# Reading a minibinder's interface with a LURP-one-related protein

The surface this binder covers combines a stretch of beta sheet, its adjoining loops and a short helical segment, with aromatic side chains lying among lysines and arginines. It belongs to a LURP-one-related family protein from the Asgard group, possibly just one domain of it. The binder has 66 residues and two helices.

Target sequence: MSLLDPTISFYVMHEKSWKFGGGEIYDQHGNKVGSMKRKLLSMRAEIQLYDPDDTLLCTINKKLLSARPIYDVKLPDDTLIGRAKKPLISFRGSIDMYDADDQQIYKAQGGVTKWNFRITDPEDKKKVYAEIKKADKWRDVFAKGFSLKDRYVIHIEDMDADRLMLLAYAVIIDNVYHDK

Starting binder: DDELDDEEEDEMDLLIDKVMVNYGRKWIEDLKKSSDYNKPDSKEIKEYVKDMQEYIRDLEKELKKQ

Backbone model:
């Protein structure tokens, strides 16, 4: 089973240690289908997404010296495939997703103070590619003294869309709102 | 903001519960393999695992009625 298996409709993202950046990714059946690692490098923070056999699939790089939050999504050979940027004119807007040619491909819809987000077409809010969901009752269940880590669910609504880009964007959205 | 209606939101909550039951069983398996569970003074984590197993079993039973 791979992270990008087109039959996966739900991912459970489980960060084992937010301080040291380890996390595991499960499908709707409870099978591990990937992992993520966080690294703090000289002038950037990096999140790495892996297949279950530890094959690197992409990196997500946050520029630390930018006045504007910018995340670059790159293949293992350092090829840029996407970029997420906050709108300049919106203080509370979510971060937008662009492809390698700087064309906007996704927008996030949802409450700024809520964990629930819909990833949509930039011009058609009713065209939903994926959703990021909190599981409120499950957060409390896992929090009883032995679960100090966040878990969230990514629901893939458009099973034919670019799955790697959707997962990267969902991780970016979580990172933006997790730090607050 | 566009919200799902009550029936669609209830259906989505059931799907998420099914997903989280599957994940929860895996989480319990991982806890039972952890050093915290397997050391001599592990009463608290063993009680947590027992409570989680019961909760997940009961929820799975309710979900199968759907």
């Amino acid at each position: 089973m791979s992270l990008l298996d087109p039959t996966i409709s739900f991912y459970v993202m489980h960060e084992k240690s937010w301080k040291f950046g380890g996390g595991e990714i499960y499908d709707q059946h409870g099978n591990k289908v990937g992992s993520m690692k966080r690294k703090l490098l000289s002038m950037r923070a990096e999140i790495q997404l892996y297949d279950p056999d530890d094959t690197l699939l992409c990196t997500i790089n946050k520029k630390l010296l930018s006045a504007r939050p910018i995340y670059d999504v790159k293949l293992p050979d350092d090829t840029l495939i996407g970029r997420a940027k906050k709108p300049l004119i919106s203080f509370r807007g979510s971060i937008d997703m662009y492809d390698a040619d700087d064309q906007q491909i996704y927008k996030a819809q949802g409450g700024v103070t809520k964990w629930n987000f819909r990833i949509t077409d930039p011009e058609d809010k009713k065209k939903v590619y994926a959703e990021i969901k909190k599981a409120d009752k499950w957060r409390d269940v896992f929090a009883k003294g032995f679960s100090l880590k966040d878990r969230y669910v990514i629901h893939i609504e458009d099973m034919d869309a670019d799955r790697l880009m959707l997962l990267a964007y969902a991780v970016i959205i979580d990172n933006v709102y997790h730090d607050k | 903001d566009d919200e799902l209606d009550d029936e669609e939101e209830d259906e989505m909550d059931l799907l998420i519960d099914k997903v989280m039951v599957n994940y929860g069983r895996k989480w319990i398996e991982d806890l039972k393999k952890s050093s915290d569970y397997n050391k001599p003074d592990s009463k608290e984590i063993k009680e947590y695992v027992k409570d989680m197993q019961e909760y997940i079993r009961d929820l799975e039973k309710e979900l199968k009625k759907q």

Every structure here is computed, as is every verdict on whether binding rises, falls or stays put, and nothing is measured. Each round mutates the best binder so far, which I call the parent.

## Round 1

The mutation is glutamine 66 to asparagine, at the binder's C-terminus, which has no steady contact with the target. Provided it is present, the binder's predicted grip stays about the same.

Asn66 finds no partner either, so shortening it probably matters little. Elsewhere, binder Met20 picks up target Ala135 and binder Tyr48 hydrogen-bonds to the backbone of target Val141. The parent stays.

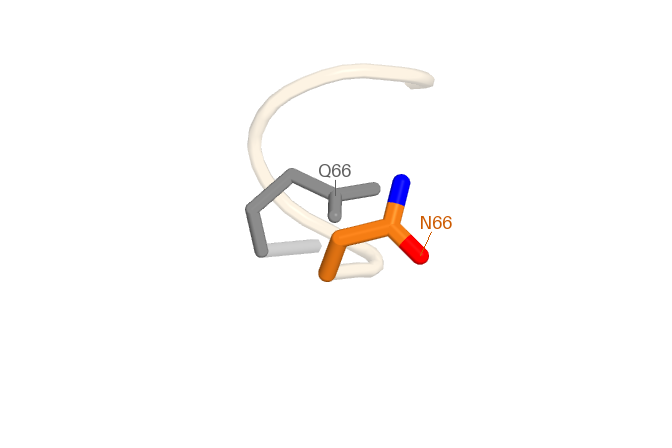
Glutamine 66 to asparagine, with the old side chain gray and the new one orange; target residues, blue in these close-ups, are too distant to appear here. Dashes in these pictures mark polar contacts in a single prediction; a bond that most other predictions lack is treated as absent in the text.

## Round 2

This round combines glutamate 3 to glutamine, tyrosine 23 to isoleucine and tyrosine 55 to arginine. In the binder's N-terminal loop, Glu3 grazes target Arg118. Tyr23, on helix 1, sits against target Val12, His14, Tyr26, Phe142 and Arg151, hydrogen-bonding to His14 and Arg151. Tyr55, on helix 2, rests on target Trp138 and Val141.

Swap these in and you get a weaker predicted binder. It has no reliable placement on the target. Losing two interface aromatics is a plausible cause, but the mutations cannot be separated. None is kept.

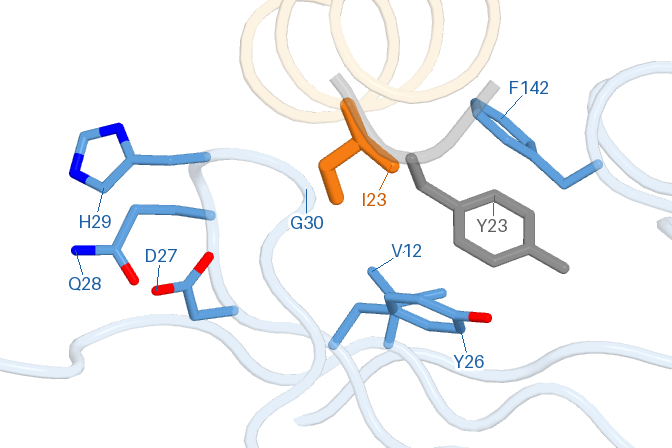
Tyrosine 23 to isoleucine, near target Val12, Tyr26 and Phe142.

## Round 3

Next come aspartate 2 to tyrosine, tyrosine 23 to asparagine and glutamate 44 to phenylalanine. Binder Asp2 makes a backbone hydrogen bond with target Arg118, Tyr23 occupies the site just described, and Glu44 on helix 2 brushes target Phe146.

The combination appears detrimental to predicted binding and is dropped. Its docking is uncertain. Asparagine can hydrogen-bond but lacks tyrosine's reach and ring, which may contribute.

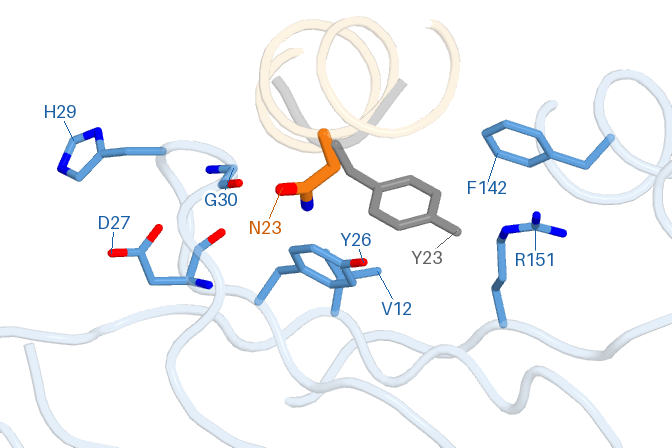
Tyrosine 23 to asparagine, overlaid on the parent's pose near target Val12, Tyr26, Phe142 and Arg151.

## Round 4

Tyrosine 23 to phenylalanine keeps the ring that lies against target Val12, Tyr26 and Phe142 and removes only the hydroxyl. As for the result, the binder is predicted to bind worse.

No dependable pose emerges. Since this mutation stands alone, I infer that the hydroxyl matters, probably through hydrogen bonding near target His14 and Arg151. The parent keeps its tyrosine.

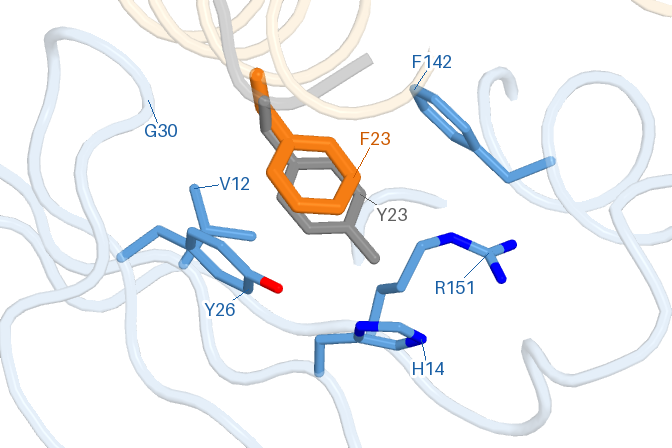
Tyrosine 23 to phenylalanine, among target Val12, His14, Tyr26, Phe142 and Arg151.

## Round 5

Helix 1 receives methionine 12 to asparagine, aspartate 17 to phenylalanine and lysine 26 to valine. Binder Met12 lies against target Phe10 and His155. Binder Asp17 forms a salt bridge with target Lys137 and a hydrogen bond with Trp138, while binder Lys26 skims target Tyr26 and Gly30.

The predicted outcome is a decline in binding, with no settled pose. Lost packing, a lost charge pair or valine's poor helix propensity could each be responsible. The set is discarded.

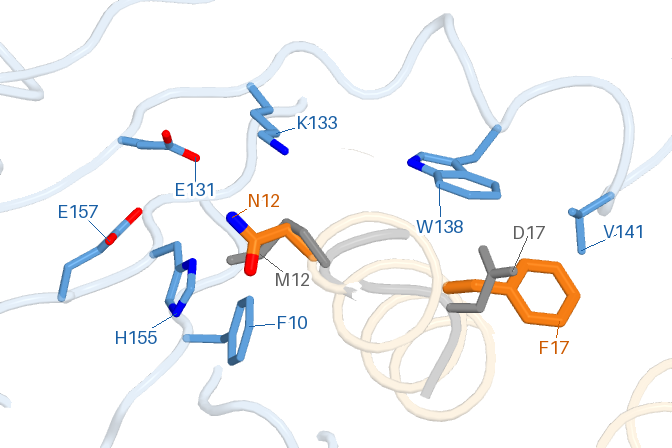
Methionine 12 to asparagine and aspartate 17 to phenylalanine, with target Phe10, Lys133, Trp138 and His155.

## Round 6

Here the mutation is asparagine 22 to histidine. On helix 1, Asn22 hydrogen-bonds to the backbone of target Gln28 and leans on His29. With histidine present, the binder's hold is expected to loosen.

The variant cannot be placed with confidence and is dropped. A bulkier ring may be unable to reproduce the amide's bond to this target loop.

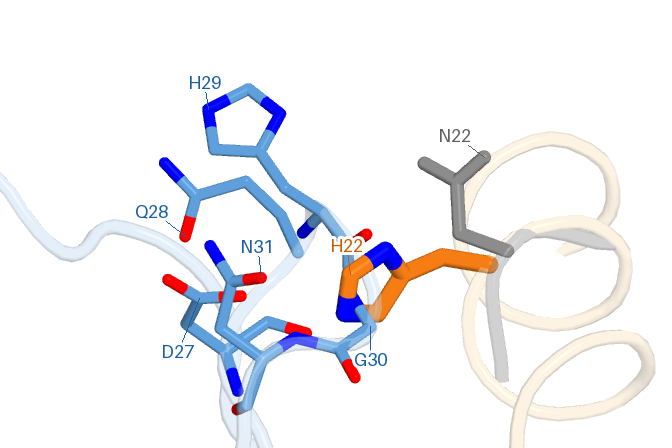
Asparagine 22 to histidine, overlaid on the parent's pose beside target Gln28, His29 and Gly30.

## Round 7

Methionine 20 to phenylalanine alters a helix 1 side chain nestled among target Val12, Trp138 and Phe142. Swap it in and the binder ends up weaker in the prediction.

Its position on the target is unresolved. Both residues are hydrophobic, so shape is the likely issue: methionine can bend into a space that a rigid ring may overfill. Met20 stays.

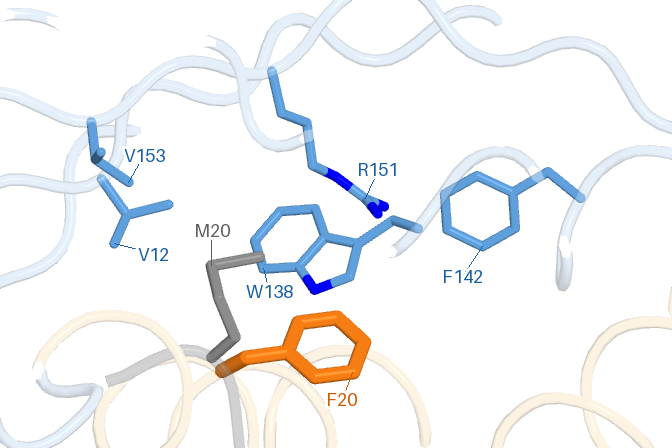
Methionine 20 to phenylalanine, among target Val12, Trp138 and Phe142.

## Round 8

The mutations are aspartate 1 to arginine, aspartate 2 to serine, tyrosine 23 to leucine and aspartate 30 to valine. Binder Asp1 has no steady partner, Asp2 bonds to target Arg118 through backbone, and Tyr23 contacts the target's Val12 and Arg151 site. Binder Asp30, on helix 1, sits near the like-charged target Glu24.

Together they appear harmful to computed binding, leave no trustworthy pose and are dropped. Any relief of charge repulsion may be outweighed by losing the tyrosine, though nothing is isolated here.

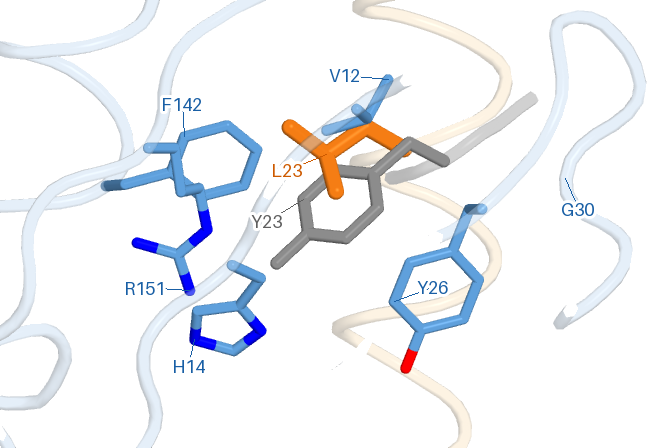
Tyrosine 23 to leucine, overlaid on the parent's pose near target His14, Tyr26, Phe142 and Arg151.

## Round 9

Now we have leucine 15 to phenylalanine, aspartate 17 to phenylalanine and isoleucine 45 to threonine. Binder Leu15 touches target Phe10, Asp17 engages target Lys137 and Trp138, and Ile45 on helix 2 meets target Phe146.

As for this trio, predicted binding is worse and no clear pose is found, so the parent stands. Both variants containing Phe17 fare poorly, which suggests the aspartate is useful, but both carry other mutations.

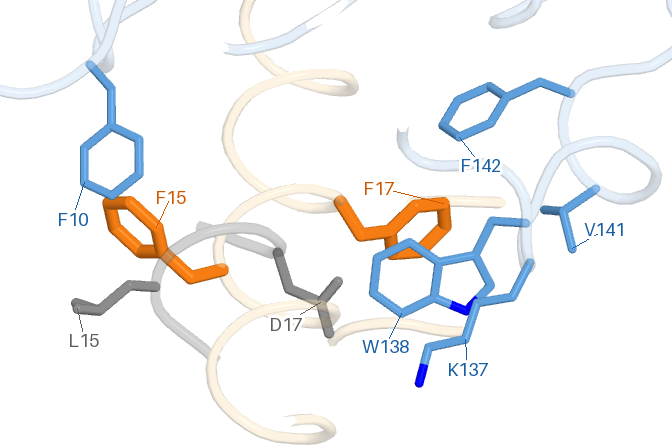
Leucine 15 and aspartate 17 to phenylalanine, with target Phe10, Lys137 and Trp138.

## Round 10

Valine 19 to isoleucine adds one carbon to a helix 1 residue that contacts target Phe10 and Gln28. The computed outcome is a drop in binding.

The docking is again uncertain. This spot may be too snug for anything larger, and Val19 is retained.

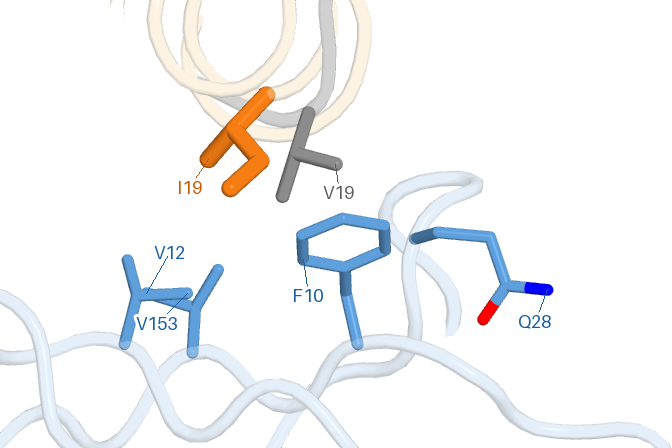
Valine 19 to isoleucine, overlaid on the parent's pose near target Phe10, Val12, Gln28 and Val153.

## Round 11

Leucine 15 to glutamine puts a polar side chain where helix 1 touches target Phe10. Provided glutamine is there, the binder's hold is predicted to tighten.

Gln15 still rests on Phe10, so the contacts do not explain the gain. Perhaps its methylenes cover the ring while its amide faces water. This becomes the parent.

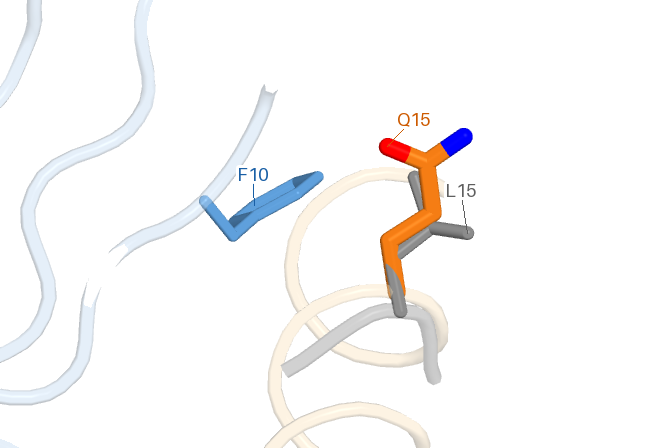
Leucine 15 to glutamine, beside target Phe10.

## Round 12

Methionine 12 to leucine changes the binder residue lying against target Phe10 and His155. Swap it in and you get a stronger predicted binder.

Leu12 keeps those partners and adds target Glu131 and Lys133, while binder Glu9 gains a salt bridge to Lys133. The branched side chain may seat this end of helix 1 better on the sheet. It is carried forward.

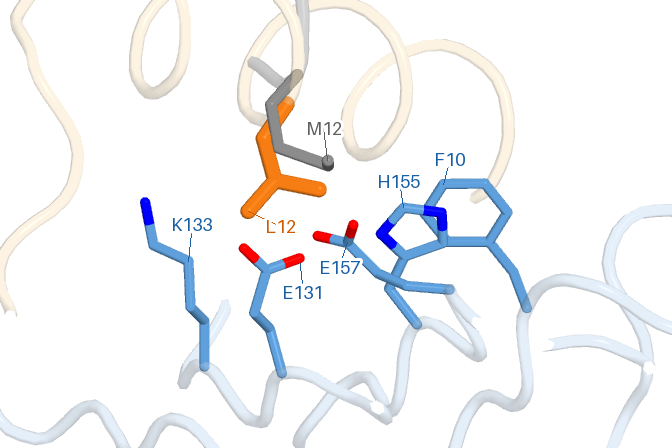
Methionine 12 to leucine, with target Phe10, Glu131, Lys133 and His155.

## Round 13

Valine 21 to threonine replaces a methyl with a hydroxyl where helix 1 meets target Trp138. The mutation appears inconsequential for predicted binding.

Thr21 still touches Trp138, presumably because its shape is so similar, although binder Leu12 loses contact with target Lys133. The parent keeps Val21.

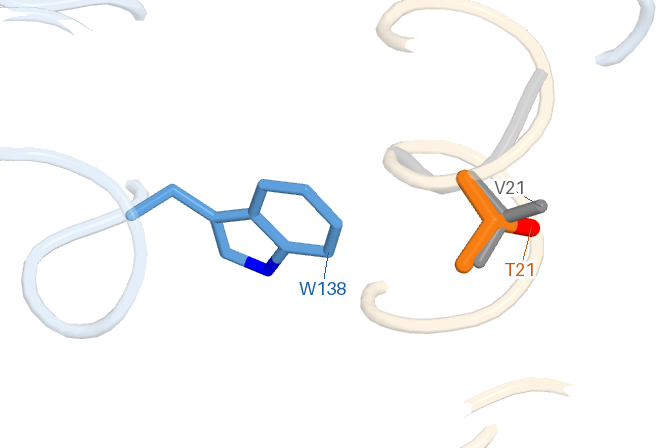
Valine 21 to threonine, beside target Trp138.

## Round 14

Tyrosine 23 to isoleucine is now tried alone. In this parent, Tyr23 presses on target Val12, Tyr26, Phe142 and Arg151 and hydrogen-bonds to His14 and Arg151. As for the isoleucine version, it is predicted to bind far worse.

It has no credible pose and is discarded. Losing both ring and hydroxyl is the likely reason, consistent with the other replacements at this position.

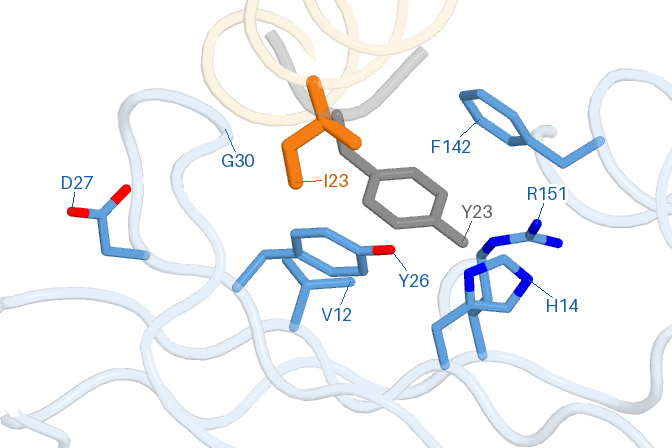
Tyrosine 23 to isoleucine, among target Val12, His14, Tyr26, Phe142 and Arg151.

## Round 15

The binder's N-terminal loop receives glutamate 3 to valine and leucine 4 to phenylalanine, while helix 2 receives tyrosine 55 to histidine and leucine 59 to valine. In the parent, Glu3 pairs with target Arg92 and Leu4 touches target Arg118. Tyr55 lies on target Trp138 and Val141, and Leu59 on Trp138.

The predicted outcome is an improvement. Val3 gives up the salt bridge and settles on target Arg118, while Phe4 spans Arg118 and Glu131. His55 keeps the tyrosine's partners, adds target Lys137 and hydrogen-bonds to its backbone. Val59 still reaches Trp138, though binder Tyr48 loses target Gly145.

Better loop packing and the new hydrogen bond could both help, but neither is tested alone. All four mutations are kept.

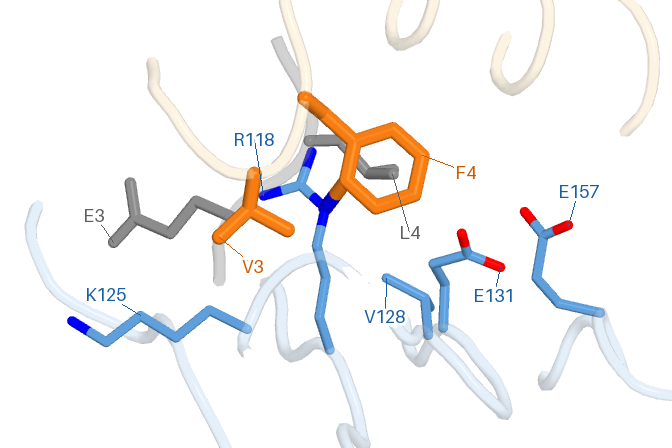
Glutamate 3 to valine and leucine 4 to phenylalanine near target Arg118 and Glu131, with the old binder overlaid on the new pose.

## Round 16

This round makes glycine 24 to serine and tryptophan 27 to leucine on helix 1, plus methionine 52 to isoleucine on helix 2. Binder Gly24 grazes target Phe142, Trp27 contacts target His14 and Phe142, and Met52 lies on target Val141 and Phe142.

With these in place, the binder's modelled hold tightens. Ser24 lightly touches target Trp138 and Phe142, Leu27 keeps only Phe142, and Ile52 just brushes Val141. Binder Lys26 gains a hydrogen bond to target Asn31 and binder Tyr48 regains target Gly145, while Tyr23 loses its bond to target His14.

The mutated residues make less contact overall, so their contacts do not explain the gain. Smaller side chains might let the helices settle differently. The set is kept.

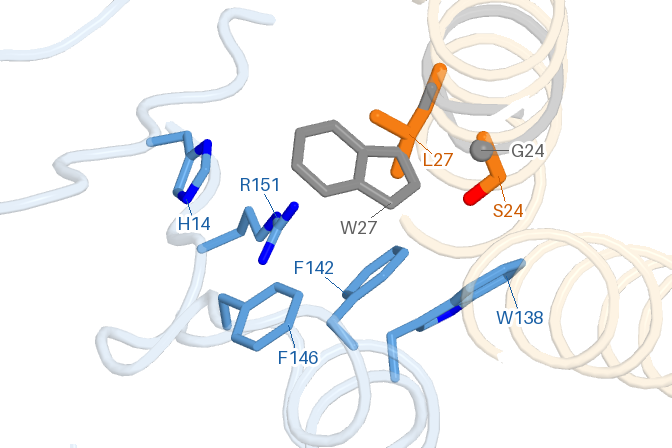
Tryptophan 27 to leucine and glycine 24 to serine, near target His14, Trp138 and Phe142.

## The resulting design

The best design carries the mutations from rounds 11, 12, 15 and 16. It is predicted to bind far better than the start, with a confidently modelled interface.

Final binder: DDVFDDEEEDELDLQIDKVMVNYSRKLIEDLKKSSDYNKPDSKEIKEYVKDIQEHIRDVEKELKKQ

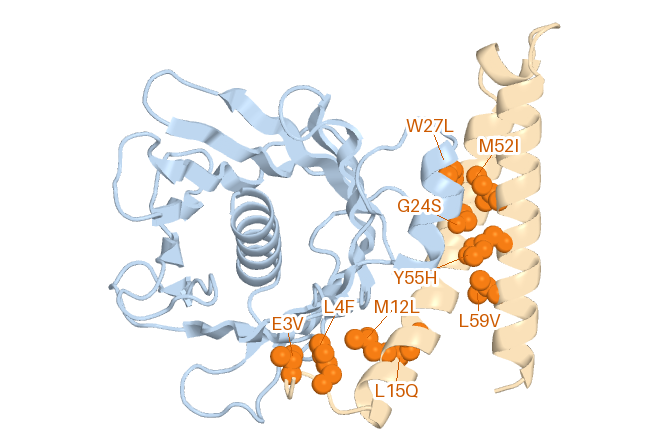
The final complex, with the target pale blue, the binder pale orange and side chains that differ from the start as orange spheres.

## What this target wants

The predictions favor an interface built around helix 1. Keep binder Tyr23 against target Val12, Tyr26 and Phe142, with its hydrogen bond to Arg151; the bond to His14 seems dispensable. Around it, they favor flexible Met20 by target Trp138 and Phe142, compact Val19 by Phe10, and the Asn22 amide at the Gln28 backbone. Leucine at binder position 12 and glutamine at 15 each improve predicted binding, while position 21 accepts valine or threonine.

With less direct evidence, they favor acidic binder residues facing the target's positive charges: Glu8 to Arg118, Glu9 to Lys114 and Lys133, Asp13 to Lys133, Asp17 to Lys137, and Asp51 to Lys144. Binder Val3 and Phe4 cover target Arg118, and His55, Ile56 and Val59 gather around target Trp138. The mutations in that loop and helix are supported only in groups, as are Ser24 and Leu27.

On these predictions, avoid replacing binder Tyr23, even with phenylalanine, avoid extra bulk at positions 19, 20 and 22, and be wary of giving up Asp17.